The surface this nanobody covers is a patch of beta strands and an adjoining loop on small ribosomal subunit protein uS11 from Rickettsiales. All structures and binding outcomes here are computed predictions, and none comes from an assay.

Target sequence: MAKKVVYSGIVHVVASFNNTYVCVTDLNGCVIAWSSSGANNFKGSKKSTPYAAQIAARSAITKAYDQYGLRAATVKISGPGAGRESAVRAVAEKVIVTAIEDRTPVPHNGTQPPKRRRI

Starting nanobody: QVQLVESGGALVQPGGSLRLSCAASGFTLSDRLGRWYRQAPGKEREWVAGMSTIFDLISYEDSVKGRFTISRDDARNTVYLQMNSLKPEDTAVYYCNVMQDEDYWGQGTQVTVSS

Structure prediction before any mutation:
């Protein structure tokens, strides 16, 4: 189908409470491979496990590696799910991970001044 | 069960605008990847735009950036493609695609840009 070669790309990982989603894009954001733990036949609470995340990431990265020639990627991860490190490790099995961006929110509320007045 | 229905394709003059719609039924768009592709006569189908709320992604093929806008309305379960500053090169059948466990496609809507 596509004859495009993508040597460097971005792996997006969202580890939610219910599922781990993985997609691989080129540098423009065009999705070249997609997978999830649900798409790999994990069900219920097993969809959010580290093992299911590993399988989802391996599936997506292998497609990108084989079909588009992917060899290097930045990994952008977010969400509270348990499979974050497992997904990154699975990506690294096939490609060079050039950077990891963790988009999980960092709490800063303990240092924020009150904005409301007491009147 | 799953159905995608495109609409909005028309004949339009260069420089004009069109809005394509892709209404989904049998599922919700929620965590799914929505995409638009197009196929010009004698050419392979090519990706145009994609969006996903799960991945916080909105992306466009280079030749349409700044002219086309992909969006969605979760209440109407619909993906849109707003096409501005249309050129004859944009003439194609436009296909809606939604990723589930495998790709799901609509039947396409014809856009023709010609004087």
């Amino acid at each position: 189908m596509a004859k495009k070669v993508v040597y460097s790309g971005i792996v997006h990982v969202v580890a939610s409470f219910n599922n781990t989603y993985v997609c691989v894009t080129d540098l423009n954001g065009c999705v070249i491979a997609w997978s999830s733990s649900g798409a790999n036949n994990f069900k219920g609470s097993k969809k959010s496990t580290p093992y299911a995340a590993q399988i989802a990431a391996r599936s997506a990265i292998t497609k990108a590696y084989d079909q588009y020639g992917l060899r290097a990627a930045t990994v952008k991860i977010s969400g509270p799910g348990a499979g974050r490190e497992s997904a990154v490790r699975a990506v690294a099995e096939k490609v060079i991970v050039t950077a990891i961006e963790d988009r999980t929110p960092v709490p800063h509320n303990g240092t924020q001044p009150p904005k409301r007045r007491r009147i | 069960q799953v159905q995608l229905v495109e609409s909005g394709g028309a004949l339009v003059q260069p420089g004009g605008s069109l809005r394509l719609s892709c209404a989904a039924s049998g599922f919700t768009l929620s965590d799914r990847l929505g995409r638009w592709y197009r196929q010009a006569p004698g050419k392979e189908r090519e990706w145009v735009a994609g969006m996903s709320t799960i991945f916080d992604l909105i992306s466009y093929e280079d030749s349409v950036k700044g002219r086309f806008t992909i969006s969605r309305d979760d209440a109407r379960n619909t993906v849109y493609l707003q096409m501005n500053s249309l050129k004859p090169e944009d003439t194609a059948v436009y296909y809606c695609n939604v990723m589930q466990d495998e790709d799901y496609w609509g039947q396409g809507t014809q856009v023709t840009v010609s004087s």

Residues are numbered sequentially along each chain, not by an antibody scheme. At the start, the binder's CDR2 lies across the strands: Phe55 sits against the target's His12, Val14, Tyr21, Val22, Cys23 and Trp34, with Ile54 on Val14 and Tyr21, and Leu57 on His12. Along the target's loop, the binder's Ser59 hydrogen-bonds to the backbone of Gly29, framework Trp47 meets Cys30, and Leu33 of CDR1 meets Val31. In CDR3, Met99 rests on the target's Trp34.

Each round edits the best design so far, called the baseline.

## Round 1: I54Y and L57T

When I54Y and L57T are modeled, the complex is strongly destabilized. No reliable pose emerges to replace the contacts of Ile54 with the target's Val14 and Tyr21, or of Leu57 with His12. Tyrosine may be too bulky and threonine too short and polar, but their effects cannot be separated.

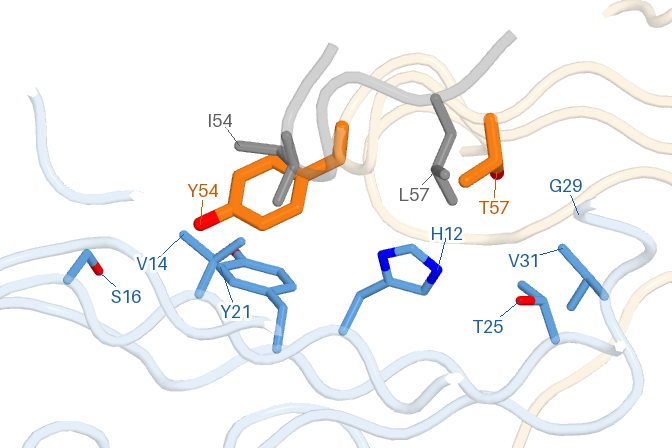
I54Y and L57T near the target's His12, Val14 and Tyr21, with old side chains gray, new ones orange and target residues blue. Only one of the repeated predictions is pictured each time, with dashes for its possible hydrogen bonds; the text follows the consensus of the predictions, so the two can differ.

## Round 2: R35V and I54V

The variant with R35V and I54V is predicted to be affinity-lowering. Arg35 in CDR1 only grazes the target's Val31 in the baseline, while Ile54 leans on Val14 and Tyr21. Both side chains get shorter, and one loses its charge. With the variant's placement uncertain, the contacts cannot say which change matters.

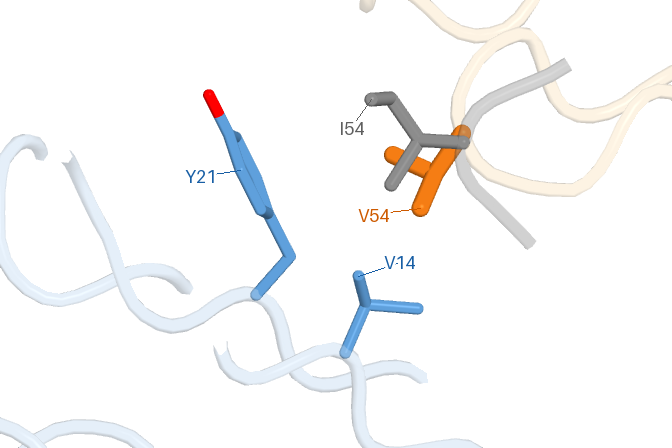
I54V, laid onto the baseline pose, beside the target's Val14 and Tyr21.

## Round 3: L57P

With L57P, the binder is expected to hold the target less avidly, and its pose becomes uncertain. Proline cannot reach as far as the leucine that lies against the target's His12. It also restricts the backbone and removes an amide hydrogen, which could distort CDR2 close to Phe55.

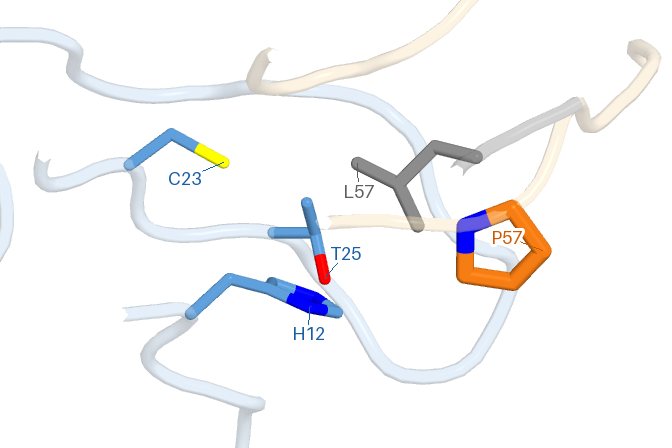
L57P, laid onto the baseline pose, with the target's His12, Cys23 and Thr25.

## Round 4: L33V

For the L33V variant, the predicted strength of binding grows. Valine keeps leucine's contact with the target's Val31, while the binder's Met99 now also reaches Val31 and Gln100 settles against Trp34. A smaller hydrophobic side chain in CDR1 may leave room for CDR3 to approach. L33V joins the baseline.

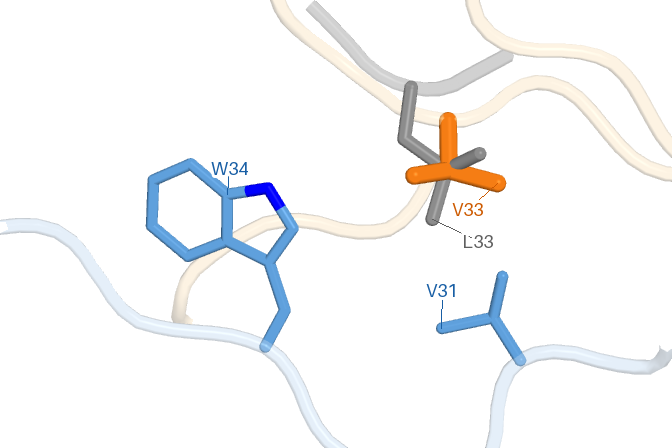
L33V beside the target's Val31 and Trp34.

## Round 5: F55L and Q100L

Together, F55L and Q100L are predicted to reduce affinity sharply, and no dependable pose remains. Leucine is hydrophobic but lacks the broad, flat ring with which Phe55 spans the target's strands from His12 to Trp34. That is a plausible cause, although Gln100's contact with Trp34 is altered too.

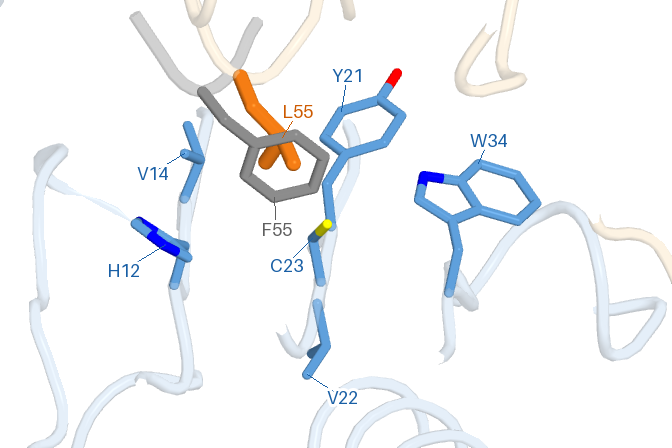
F55L among the target's His12, Val14, Tyr21, Val22, Cys23 and Trp34.

## Round 6: V33I and R35K

In terms of predicted binding, V33I with R35K is neither a gain nor a loss. Isoleucine keeps the contact with the target's Val31 and adds Trp34. Arg35 hydrogen-bonds to the backbone of Val31 in the current baseline, and lysine does the same. Both swaps conserve the chemistry, and the baseline stays unchanged.

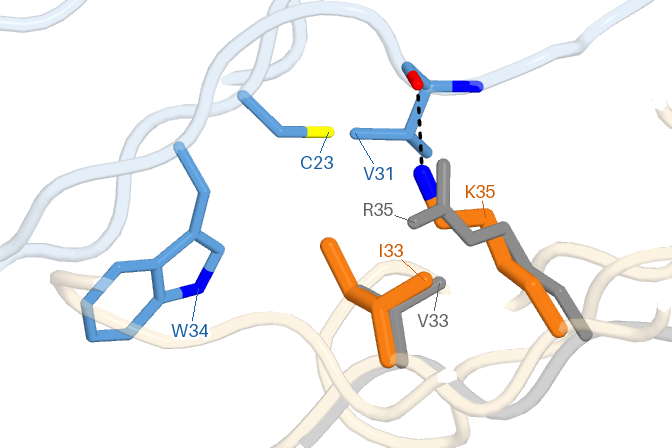
V33I and R35K with the target's Cys23, Val31 and Trp34.

## Round 7: F55N and D101N

Modeling F55N with D101N greatly destabilizes the complex, leaving no trustworthy pose. Asp101 in CDR3 only brushes the target's Trp34 and Ala39, whereas Phe55 covers a largely hydrophobic patch. A small polar amide is a poor substitute for that ring, so F55N is the likelier cause.

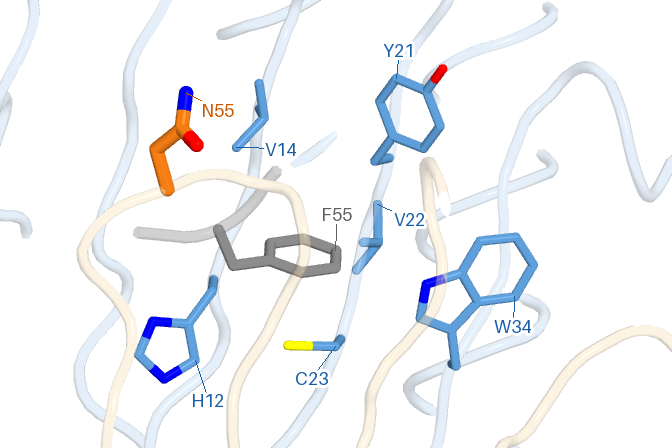
F55N, laid onto the baseline pose, facing the target's His12, Val14, Tyr21, Cys23 and Trp34.

## Round 8: I54T and L57D

The I54T and L57D variant is computed to be strongly affinity-lowering, with no clear placement on the target. The hydrocarbon side chains that meet the target's Val14, Tyr21 and His12 give way to a hydroxyl-bearing one and a charged one. Burying such groups costs them their water, probably without adequate partners in return.

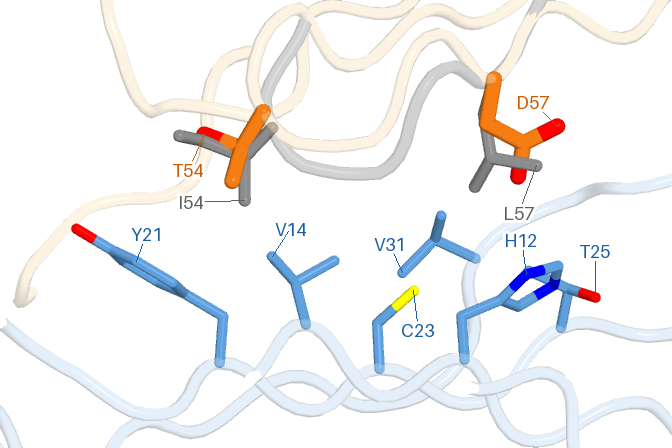
I54T and L57D, laid onto the baseline pose, near the target's His12, Val14 and Tyr21.

## Round 9: I54V and Q100G

With I54V and Q100G, the models suggest much more avid binding. Val54 still meets the target's Val14 and Tyr21, while Gly100 only skims Trp34. The binder's Asp101 comes to rest on Ala39, and Trp47 loses a contact with Asn28.

Glycine may let CDR3 adopt a better-fitting shape, but neither edit is tested alone. Since I54V also appears in round 2, the loss there now points toward R35V. Both I54V and Q100G enter the baseline.

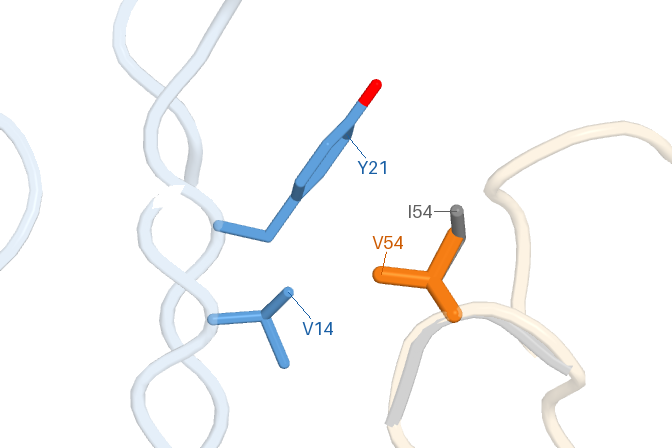
I54V beside the target's Val14 and Tyr21.

## Round 10: G100I and D101G

For the variant with G100I and D101G, predicted binding strength shrinks dramatically. Ile100 finds no lasting contact, and Gly101 gives up the target's Ala39, only grazing Lys63. The binder's Val33 picks up Trp34, but that does not compensate. Moving the glycine one place along may spoil the shape of CDR3.

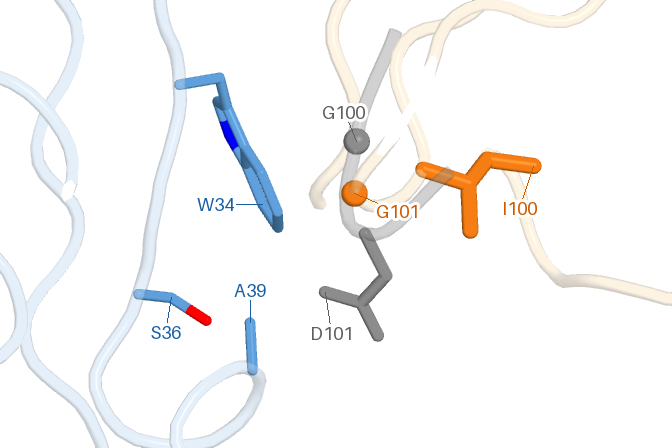
G100I and D101G near the target's Trp34, Ser36 and Ala39.

## Round 11: S30K and G100D

Compared with the baseline, S30K with G100D is predicted to reduce affinity greatly. Position 30 in CDR1 makes no stable contact as either serine or lysine. Asp100 presses on the target's Trp34 more than glycine does, but brings a negative charge to an aromatic surface and limits backbone freedom. Either could be costly, though an indirect effect of S30K remains possible.

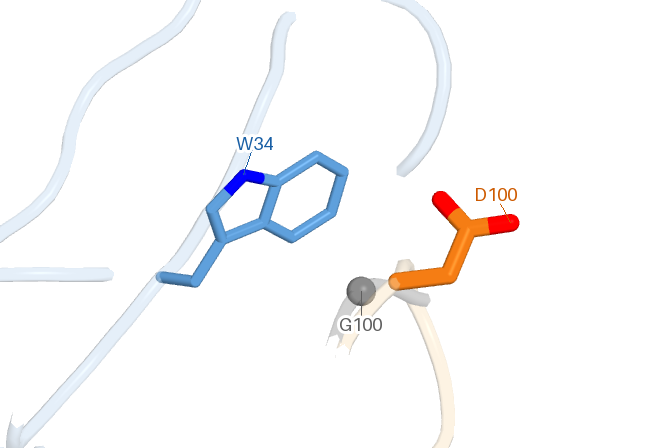
G100D beside the target's Trp34.

## Round 12: D101L

D101L leaves predicted binding about level with the baseline. Leucine rests on the target's Ala39 just as aspartate does, so this contact seems not to need a charge. Elsewhere, the binder's Asp31 loses a hydrogen bond to Tyr21 with no evident net cost. The baseline keeps Asp101.

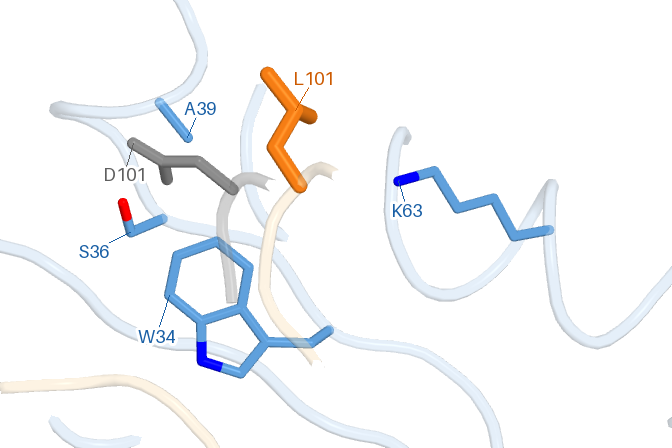
D101L with the target's Trp34, Ser36, Ala39 and Lys63.

## Round 13: D31W

When D31W is modeled, the complex is heavily destabilized. Asp31 in CDR1 both touches and hydrogen-bonds to the target's Tyr21. Tryptophan lies against Tyr21 and Trp34 but drops that bond, and the binder's Asp101 leaves Ala39. Since the bond also disappears in round 12 without a net penalty, the large ring may be disturbing the fit as well.

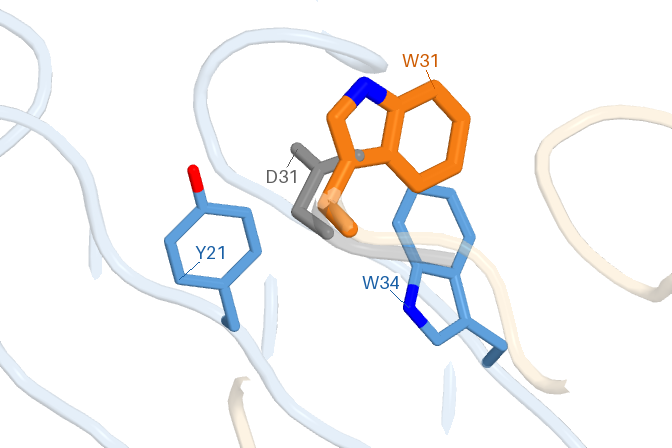
D31W with the target's Tyr21 and Trp34.

## Round 14: R35V and F55Y

The pairing of R35V and F55Y is predicted to lower affinity severely, and the pose is unresolved. Valine cannot make Arg35's side-chain hydrogen bond to the backbone of the target's Val31. Tyrosine keeps the ring at position 55 but adds a hydroxyl that may not fit against the strands. R35V is already under suspicion, so tyrosine cannot be judged separately.

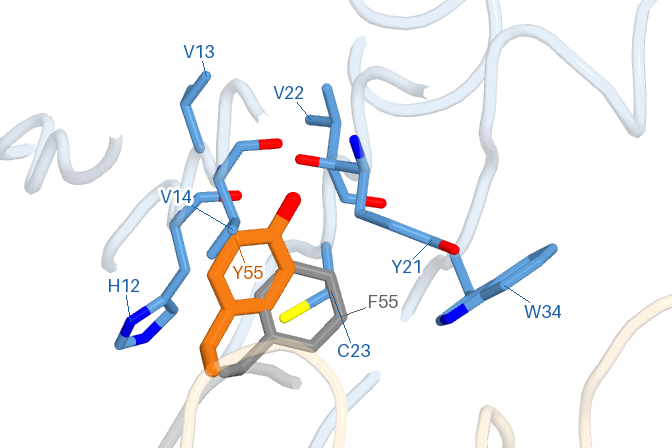
F55Y, laid onto the baseline pose, among the target's His12, Val14, Tyr21, Cys23 and Trp34.

## Round 15: D31N and D101N

With D31N and D101N, the binder is expected to bind less avidly. Asn31 stays against the target's Tyr21 but no longer hydrogen-bonds to it, forming a backbone hydrogen bond to Trp34 instead. Asn101 keeps the contact with Ala39. Because position 101 tolerates uncharged leucine, position 31 is the likelier source of the loss, though removing two negative charges could also matter.

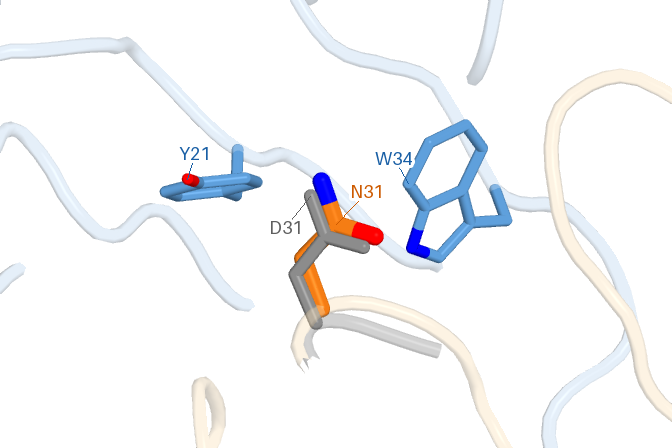
D31N beside the target's Tyr21 and Trp34.

## Round 16: R35K and L57I

In terms of predicted binding, R35K with L57I is an improvement over the baseline. Lys35 preserves the hydrogen bond to the backbone of the target's Val31, and Ile57 stays on His12. The binder's Met99 gains Ile32, while Asp101 loses Ala39. These conservative swaps may subtly reseat the binder, but the contacts do not show which one helps. Both are carried forward.

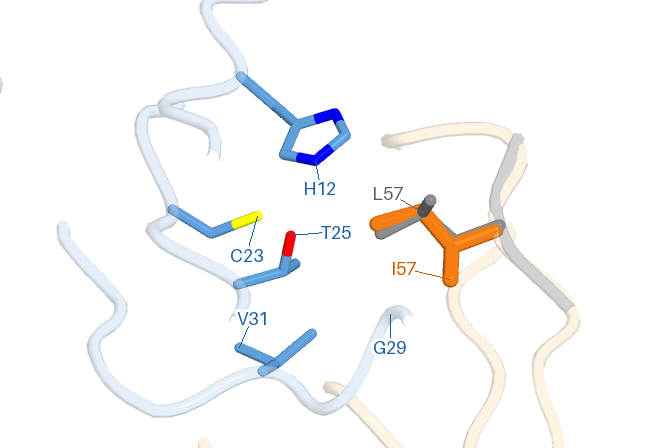
L57I near the target's His12, Cys23, Thr25, Gly29 and Val31.

## The resulting design

The best design overall comes from round 16 and carries L33V, R35K, I54V, L57I and Q100G. It is predicted to bind far better than the starting nanobody, with a confidently modeled interface.

Final nanobody: QVQLVESGGALVQPGGSLRLSCAASGFTLSDRVGKWYRQAPGKEREWVAGMSTVFDIISYEDSVKGRFTISRDDARNTVYLQMNSLKPEDTAVYYCNVMGDEDYWGQGTQVTVSS

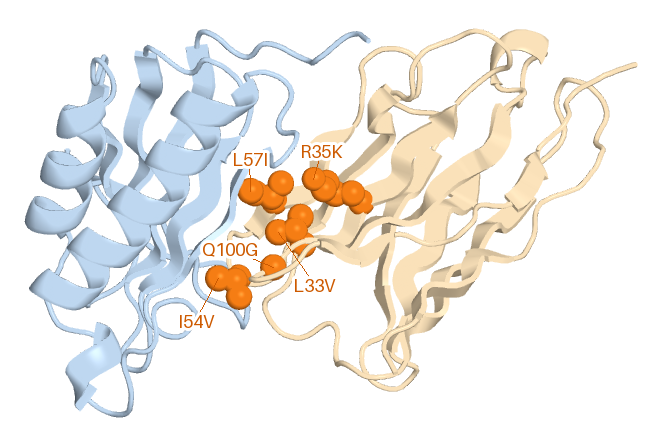
The whole final complex, with the target pale blue, the binder pale orange and the side chains that differ from the start as orange spheres.

## What this target wants

The predictions favor a hydrophobic CDR2 on the target's strands. The binder's Phe55 makes the broadest contact, flanked by valine at 54 against Val14 and Tyr21, and isoleucine at 57 against His12. Every variant that replaces Phe55 fares much worse, though each carries a second edit. The models also disfavor proline at 57 and the tested pairs that bring polar or charged groups to 54 and 57.

Around the target's Val31, they favor a compact hydrophobic residue at binder position 33 and a long hydrogen-bond donor, lysine or arginine, at 35 rather than valine. Binder position 31 does best as aspartate beside Tyr21, and poorly as bulky tryptophan. Trp47 and Ser59 hold the target's Asn28 to Cys30 stretch in the final model, but neither is ever varied.

In CDR3, Met99, also never varied, lies along the target's Val31 to Trp34. The predictions favor glycine next to it at 100, while 101 accepts aspartate or leucine. Bulk added simply to reach Trp34 is best avoided, since no variant that gains that contact through a larger side chain is predicted to bind better.